Researcher: The target is Replication-associated protein G2P N-terminal domain-containing protein, from Flavobacteriaceae: MIDNIKFFVLDKERFERDLKNNPLIDLKTSVSVSTGDYTEEYPKVAKHHNLEIRITKTTAYVKGSIHKYYNSIIGLGNHNYNDFSYRQWEIAINTLCEDLNIFKEHTRITNLEYGFNLECDFDPKELVEKLALMYNYKDHNRKHRFNGKGYYKEFEMTDYSLKIYDKSKQYNLADKKLTRIELKIIKARCLSSLGIVTLQEMTNHTFRGLFKRFLYCFNRILIIDSLKPPKDVRIDLMVLFTTCTNPNLWESLSYEDKLSQKRDFKKLIKKYSYDKVHTQLRDKILSKYHKLIK

The starting minibinder is: MEEEEKKERKSEAKQQLKKIIQLLDTFVQLFEYFDEYSEDGDGGDDSPKDLEILAKALGIVLDFLEKAVKEFEEALKKR

Computed backbone of the complex, before any changes:
Amino acid sequence: MIDNIKFFVLDKERFERDLKNNPLIDLKTSVSVSTGDYTEEYPKVAKHHNLEIRITKTTAYVKGSIHKYYNSIIGLGNHNYNDFSYRQWEIAINTLCEDLNIFKEHTRITNLEYGFNLECDFDPKELVEKLALMYNYKDHNRKHRFNGKGYYKEFEMTDYSLKIYDKSKQYNLADKKLTRIELKIIKARCLSSLGIVTLQEMTNHTFRGLFKRFLYCFNRILIIDSLKPPKDVRIDLMVLFTTCTNPNLWESLSYEDKLSQKRDFKKLIKKYSYDKVHTQLRDKILSKYHKLIK
Amino acid sequence: MEEEEKKERKSEAKQQLKKIIQLLDTFVQLFEYFDEYSEDGDGGDDSPKDLEILAKALGIVLDFLEKAVKEFEEALKKR
Repeated sequence: MIDNIKFFVLDKERFERDLKNNPLIDLKTSVSVSTGDYTEEYPKVAKHHNLEIRITKTTAYVKGSIHKYYNSIIGLGNHNYNDFSYRQWEIAINTLCEDLNIFKEHTRITNLEYGFNLECDFDPKELVEKLALMYNYKDHNRKHRFNGKGYYKEFEMTDYSLKIYDKSKQYNLADKKLTRIELKIIKARCLSSLGIVTLQEMTNHTFRGLFKRFLYCFNRILIIDSLKPPKDVRIDLMVLFTTCTNPNLWESLSYEDKLSQKRDFKKLIKKYSYDKVHTQLRDKILSKYHKLIK
Repeated sequence: MEEEEKKERKSEAKQQLKKIIQLLDTFVQLFEYFDEYSEDGDGGDDSPKDLEILAKALGIVLDFLEKAVKEFEEALKKR
């Protein structure tokens, strides 16, 4: 469920001192090649498995995929295309905190990715490029470097984003149709509204809160089965379909016009069964959650 | 940083251009319905009413397109 995490260790001075004496960790800084003198004392950087440890004059943080870290410490390799349960999270975070002498209650989480790897009957590339259109009737970020590759969409909000991408292509899994759907929380205030400030609050209870938030967001992703309007329908329904699939035609509508258009478009989607992909994904998400939360 | 502001302005203009492209794609699709509708010959039991619906939709898309072009021109001038 969890992938990327970023958290600060609040007692920076203690943490830096402990890492200097830790045989698992090699802190590095800039050195002049010609003189052997330090060019700058900070930042100090270490890599522990796939995780980045960065220490500045005033701060210290750990960042990376806790899922890949878990797979690395148990010998499954440097990947995250398998499942990562709540219990596996507990093992990973407890091992990390023990090995680095981190007190969970003396941390601050700022970034968290929560999501699911889903194997479905449809092509992940087609889902990402063609069928996942909008989040809450707003377009995805078109500035992204993945534009034109068709493997990634991100629907950005102020405090979080939703990511959908083709995981099979990322790892060359020719025999699997693997899609990842992920809630990316980028503001500590969004985490605190879920009862999450430190690593100590990352419990079975708060994982259920993360799931409720994930499912709330997933239900607001517009995913349709086809970009082609229903055949042999009234022209007003063809026009409705064509206009509602363009995010720019939503932005200028009044509040009342948006409500009317949402209602009419939802009726059209339901009547012609344009929601089968969304329903299959939702059912897979529910099944996967119940498996991974135990 | 001055480079960060320049990148943000280029990104804004690129977003406006992408908005124009999306509106043009919708315009072309609506126009293709008109073309396909007139080729069937026998499907137009409410032909004048259907043409009015299409004309209203095309007019709305053109209004948004005009607005988007003006916003693009303004983004270019602010560089």

Modeller: Every structure and every effect on binding here is computed, not measured.

Researcher: The first step changes the binder's serine 11 to tyrosine and threonine 26 to leucine. Is this variant worse at binding than the start?

Modeller: Yes, it is predicted to be worse. Ser11 only grazes the target's Lys143, while Thr26 hydrogen-bonds to the target's Asn246. Leucine's side chain cannot make that bond, which may be the cost, but the variant has no reliable placement and neither change is tested alone.

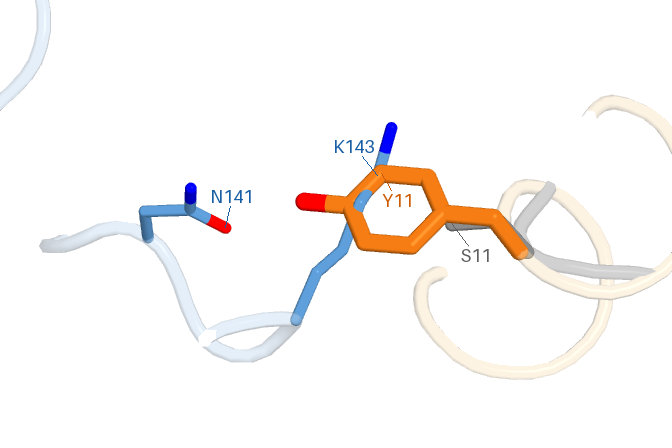
Serine 11 to tyrosine, overlaid on the earlier pose, with the old side chain gray, the new one orange and target Asn141 and Lys143 blue. These views use one predicted model apiece and draw its polar contacts as dashes; the text goes by what most predictions agree on, which may be fewer bonds.

Researcher: Should I expect leucine 23 to lysine to boost binding?

Modeller: No, expect a decline. Leu23 rests against the target's Asn248 and Leu249, and with lysine the binding arrangement becomes uncertain. A charged group probably suits that partly nonpolar surface poorly.

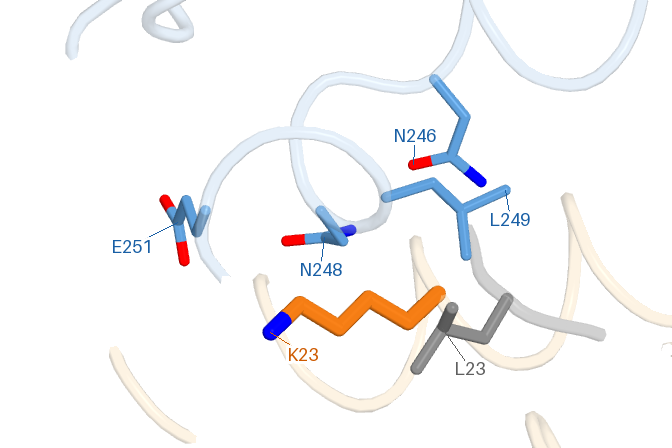
Leucine 23 to lysine, overlaid on the earlier pose beside target Asn248 and Leu249.

Researcher: How would you describe the impact of tyrosine 33 to phenylalanine with isoleucine 53 to leucine?

Modeller: Negative, by prediction. Tyr33 contacts the target's Pro229, Ile235, Met238 and Thr242, hydrogen-bonding to the last, and Ile53 touches target Asp236. The variant cannot be placed with confidence. Losing the tyrosine hydroxyl is a plausible cause, though leucine's different branching could also matter.

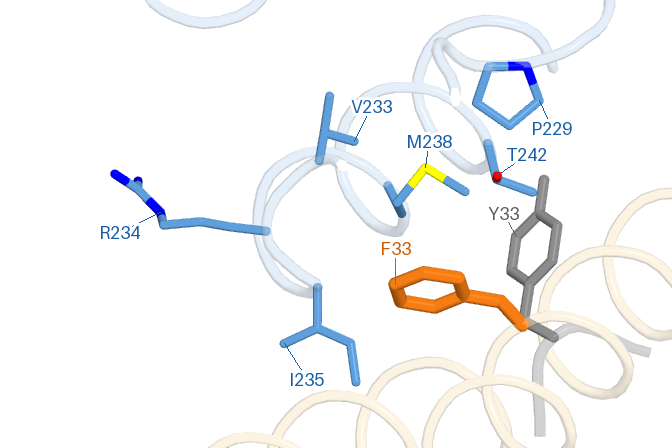
Tyrosine 33 to phenylalanine, near target Pro229, Ile235, Met238 and Thr242.

Researcher: Comment on whether leucine 30 to tyrosine favours or disfavours binding.

Modeller: It disfavours binding in the model. Leu30 sits against the target's Val239 and Thr242. Tyrosine gives no dependable pose, perhaps because its larger, hydroxyl-tipped ring does not fit there.

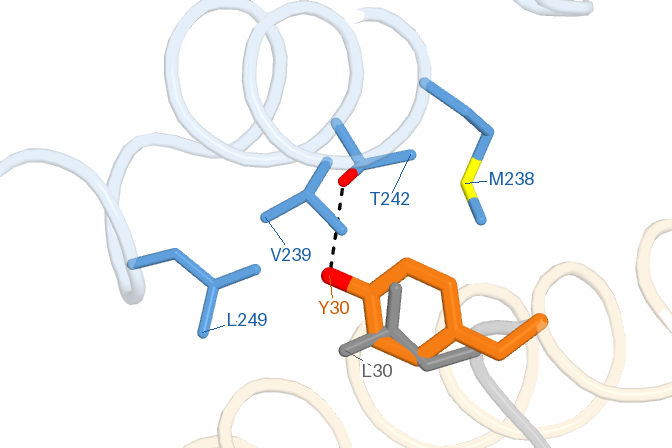
Leucine 30 to tyrosine, near target Val239 and Thr242.

Researcher: Is the leucine 54 to phenylalanine variant worse at binding than the baseline?

Modeller: Yes, it is predicted to be worse, so the start remains the baseline. Leu54, on the second helix, meets the target's Ile235. Phenylalanine is also hydrophobic but leaves the docking uncertain, suggesting that shape matters here.

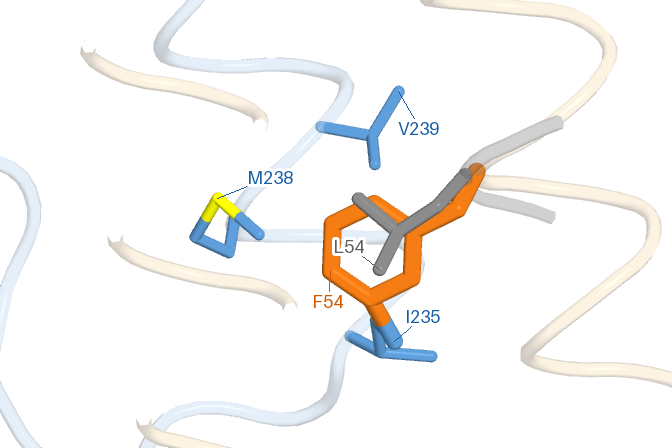
Leucine 54 to phenylalanine, near target Ile235, Met238 and Val239.

Researcher: Should I expect glutamine 29 to lysine to boost binding?

Modeller: Yes, a boost is predicted, and this becomes the baseline. Both side chains lean on the target's Thr242, so the local contact does not explain it. Elsewhere, the binder's Lys18 gains a salt bridge and its Gln22 a hydrogen bond to target Asp139, which may contribute.

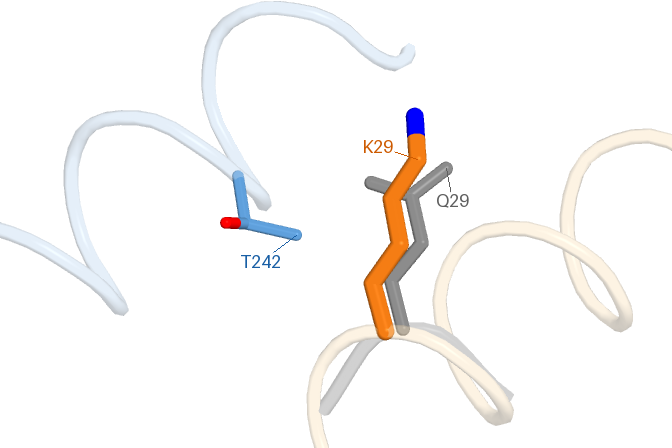
Glutamine 29 to lysine, beside target Thr242.

Researcher: What is the impact of leucine 54 to glutamine together with valine 61 to leucine?

Modeller: Negative, the prediction says. In the baseline, Leu54 and Val61 cover the target's Ile235 and Leu249 respectively, while the variant has no trustworthy pose. Glutamine brings polarity to a nonpolar contact and leucine adds bulk, so either could be responsible.

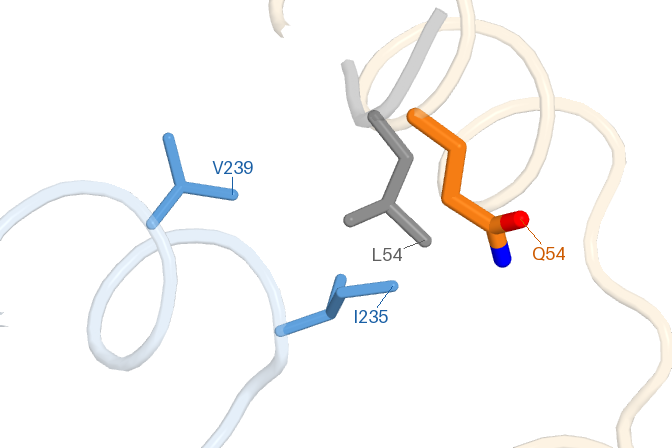
Leucine 54 to glutamine, near target Ile235 and Val239.

Researcher: Does glutamine 22 to glutamate favour or disfavour binding?

Modeller: It favours predicted binding and is kept. Like glutamine, Glu22 makes a backbone hydrogen bond to the target's Asn246 and a hydrogen bond to its Asn248. It trades the bond to target Asp139 for a salt bridge with target Arg142, a charge pairing that plausibly explains the gain. The binder's Thr26 and Phe64 also pick up packing against target Leu249 and Asn248 respectively, while its Lys18 loses the bridge to Asp139.

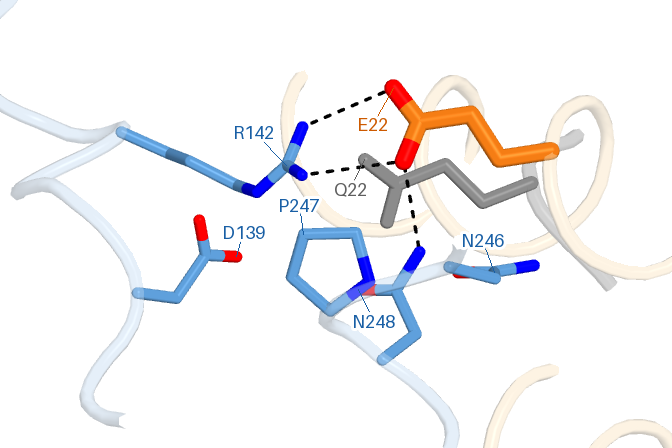
Glutamine 22 to glutamate, among target Asp139, Arg142, Asn246 and Asn248.

Researcher: Is the leucine 30 to asparagine variant worse than the baseline?

Modeller: Yes, its predicted binding is far worse. Leucine's packing against target Val239 and Thr242 gives way to no clear binding arrangement. With both a bulky ring and a small polar amide losing here, the site seems to want a medium-sized nonpolar side chain.

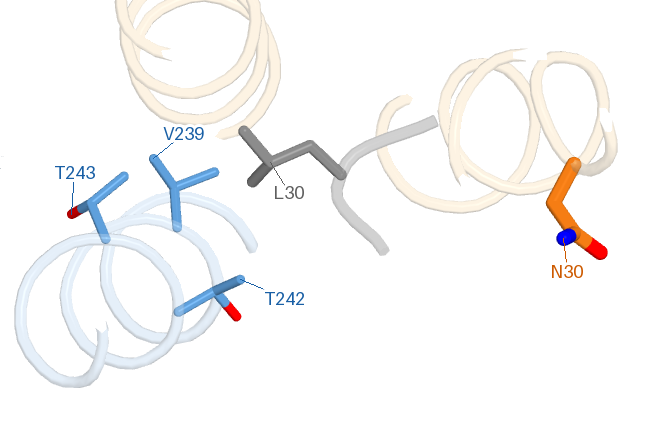
Leucine 30 to asparagine, overlaid on the earlier pose near target Val239, Thr242 and Thr243.

Researcher: Should I expect lysine 18 to glutamate to boost binding?

Modeller: Yes, expect a boost, and the change joins the baseline. Neither residue holds a steady target contact at this stage, so the effect looks indirect. The pose shifts, and the binder's Glu3 now lies against target Phe146 and Tyr152. That may outweigh bringing the binder's Glu4 near the like-charged target Glu154.

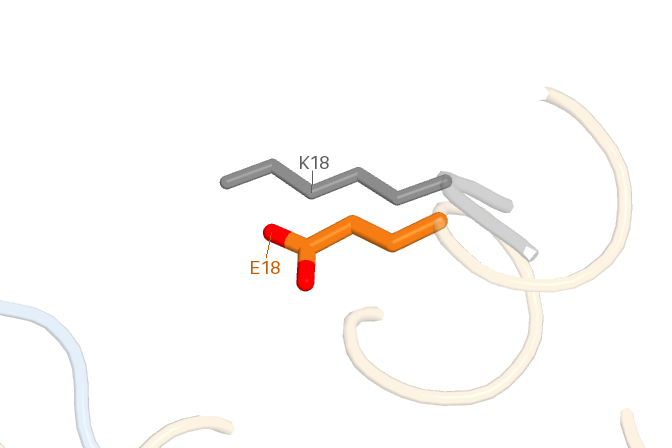
Lysine 18 to glutamate, with no target residue close enough to draw.

Researcher: How would you describe the impact of glutamate 8 to arginine?

Modeller: Negative, as modelled. In the baseline, Glu8 lies in a short strand, pairing backbone to backbone with the target's Arg145 and salt-bridging to it. It also touches and hydrogen-bonds to target Asn147. Arginine keeps none of this, the pose shifts, and the binder's Glu3 leaves its aromatic partners. Repulsion from Arg145 may contribute, but simply losing glutamate's contacts could be enough.

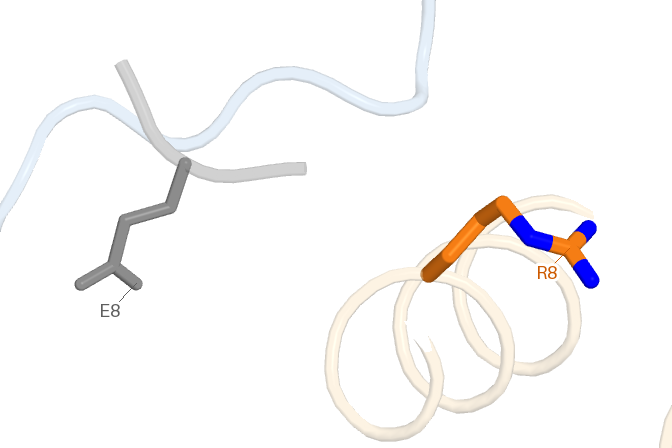
Glutamate 8 to arginine, with the old binder overlaid on the new pose and no target residue near enough to draw.

Researcher: Comment on whether phenylalanine 64 to asparagine favours or disfavours binding.

Modeller: It does neither in the prediction, so Phe64 stays. The ring contacts the target's Asn248, Leu249 and Glu251. Asparagine keeps Leu249 and hydrogen-bonds to target Ser252, while the binder's Thr26 loses touch with Leu249. The new bond may offset the lost packing.

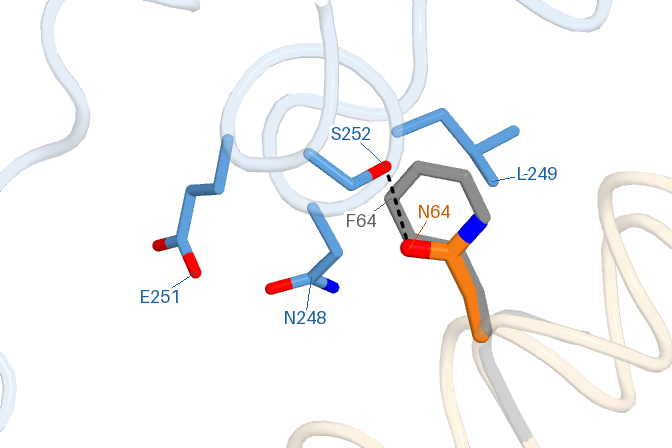
Phenylalanine 64 to asparagine, near target Asn248, Leu249, Glu251 and Ser252.

Researcher: Is the alanine 57 to arginine variant worse at binding than the baseline?

Modeller: Yes, it is computed to be worse. Both residues touch the target's Val239, and the binder's Glu3 even gains contact with target Lys163, so the contacts give no clear cause. A long, charged side chain may be unwelcome beside valine.

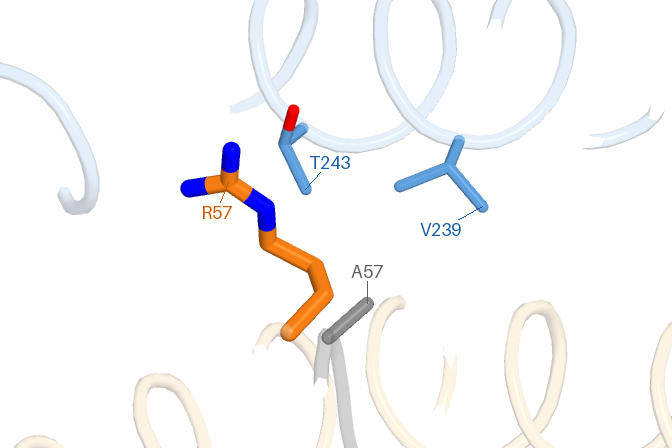
Alanine 57 to arginine, near target Val239 and Thr243.

Researcher: Should I expect a boost from glutamate 8 to glutamine with lysine 19 to alanine?

Modeller: No, expect a large decline. Gln8 loses the contacts with target Arg145 and Asn147. Lys19 lies along target Asn248 and salt-bridges to target Glu251, whereas alanine hardly reaches Asn248. The pose shifts, and the binder's Glu3 again loses its aromatic packing. Removing both charges probably loosens two anchors, but their shares cannot be separated.

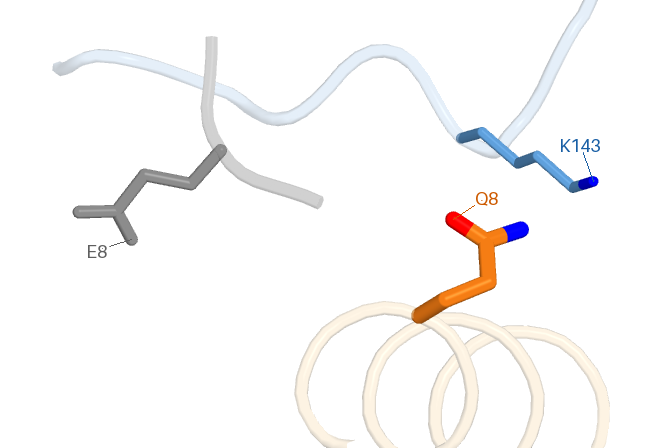
Glutamate 8 to glutamine, with the old binder overlaid on the new pose near target Lys143.

Researcher: What is the impact of lysine 14 to leucine with tyrosine 37 to valine?

Modeller: Positive, by prediction, and both enter the baseline. Neither old residue has a steady target contact. Val37 now meets the target's Ile235, while Leu14 just brushes its Arg145. The binder's Leu54 also gains target Val239, although Glu8 loses its salt bridge to Arg145. Added hydrophobic packing is a reasonable explanation, but neither change can take the credit alone.

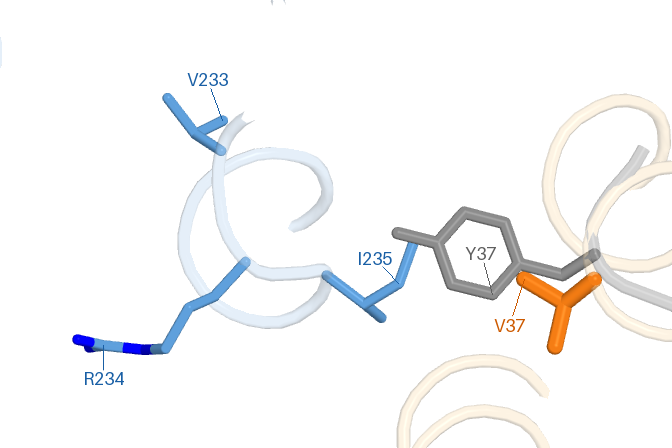
Tyrosine 37 to valine, near target Val233, Arg234 and Ile235.

Researcher: Does aspartate 50 to glutamate favour or disfavour binding?

Modeller: Neither, as predicted binding is about the same, and Asp50 stays. Both acids rest on the target's Ile235. The binder's Val37 loses its own contact with Ile235, which hints that this contact is not essential.

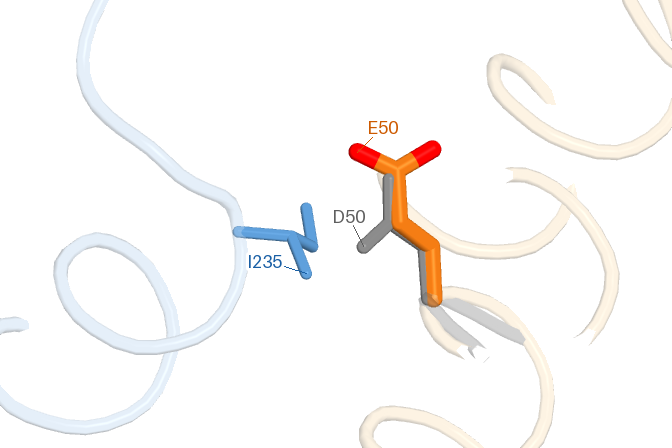
Aspartate 50 to glutamate, beside target Ile235.

Researcher: Which design is best overall?

Modeller: The one combining lysine 14 to leucine, lysine 18 to glutamate, glutamine 22 to glutamate, glutamine 29 to lysine and tyrosine 37 to valine. It is predicted to bind far better than the start, with a confidently modelled interface: MEEEEKKERKSEALQQLEKIIELLDTFVKLFEYFDEVSEDGDGGDDSPKDLEILAKALGIVLDFLEKAVKEFEEALKKR

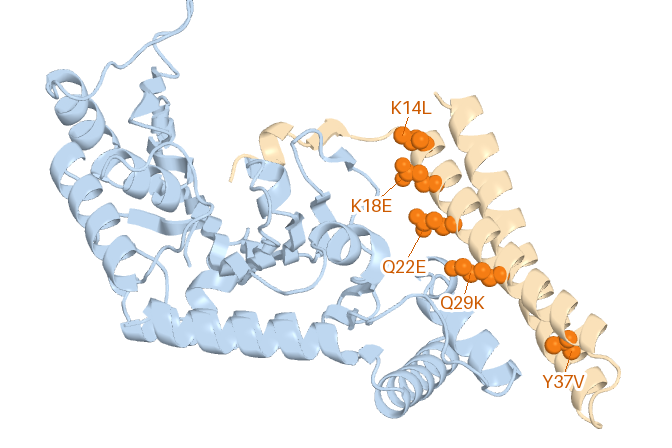
The final complex, with the target pale blue, the binder pale orange and side chains that differ from the start as orange spheres.

Researcher: What does this target want from a binder?

Modeller: The predictions favour fitted hydrophobic packing on the target's helical surface at Ile235, Val239, Thr242 and Leu249. The binder supplies it with leucines at 23, 30 and 54 and a small Ala57, supported by Val37, Ile53 and Val61. Its Thr26 and Tyr33 add hydrogen bonds to target Asn246 and Thr242, though each is changed only alongside another residue.

They also favour matched charges, with binder Glu22 facing target Arg142 and, less certainly, binder Lys19 facing target Glu251. Glutamate at binder position 8 appears to help hold the strand against target Arg145 and Asn147, even without its salt bridge, while Glu3 reaches target Phe146 and Tyr152. The binder's Glu18 and Lys29 seem to help indirectly, and positions 50 and 64 tolerate the alternatives tried.

On the binder, the predictions argue against long, positive side chains at 8, 23 or 57, aromatic rings at 30 or 54, a small polar residue at 30, and removing the charges at 8 and 19 together.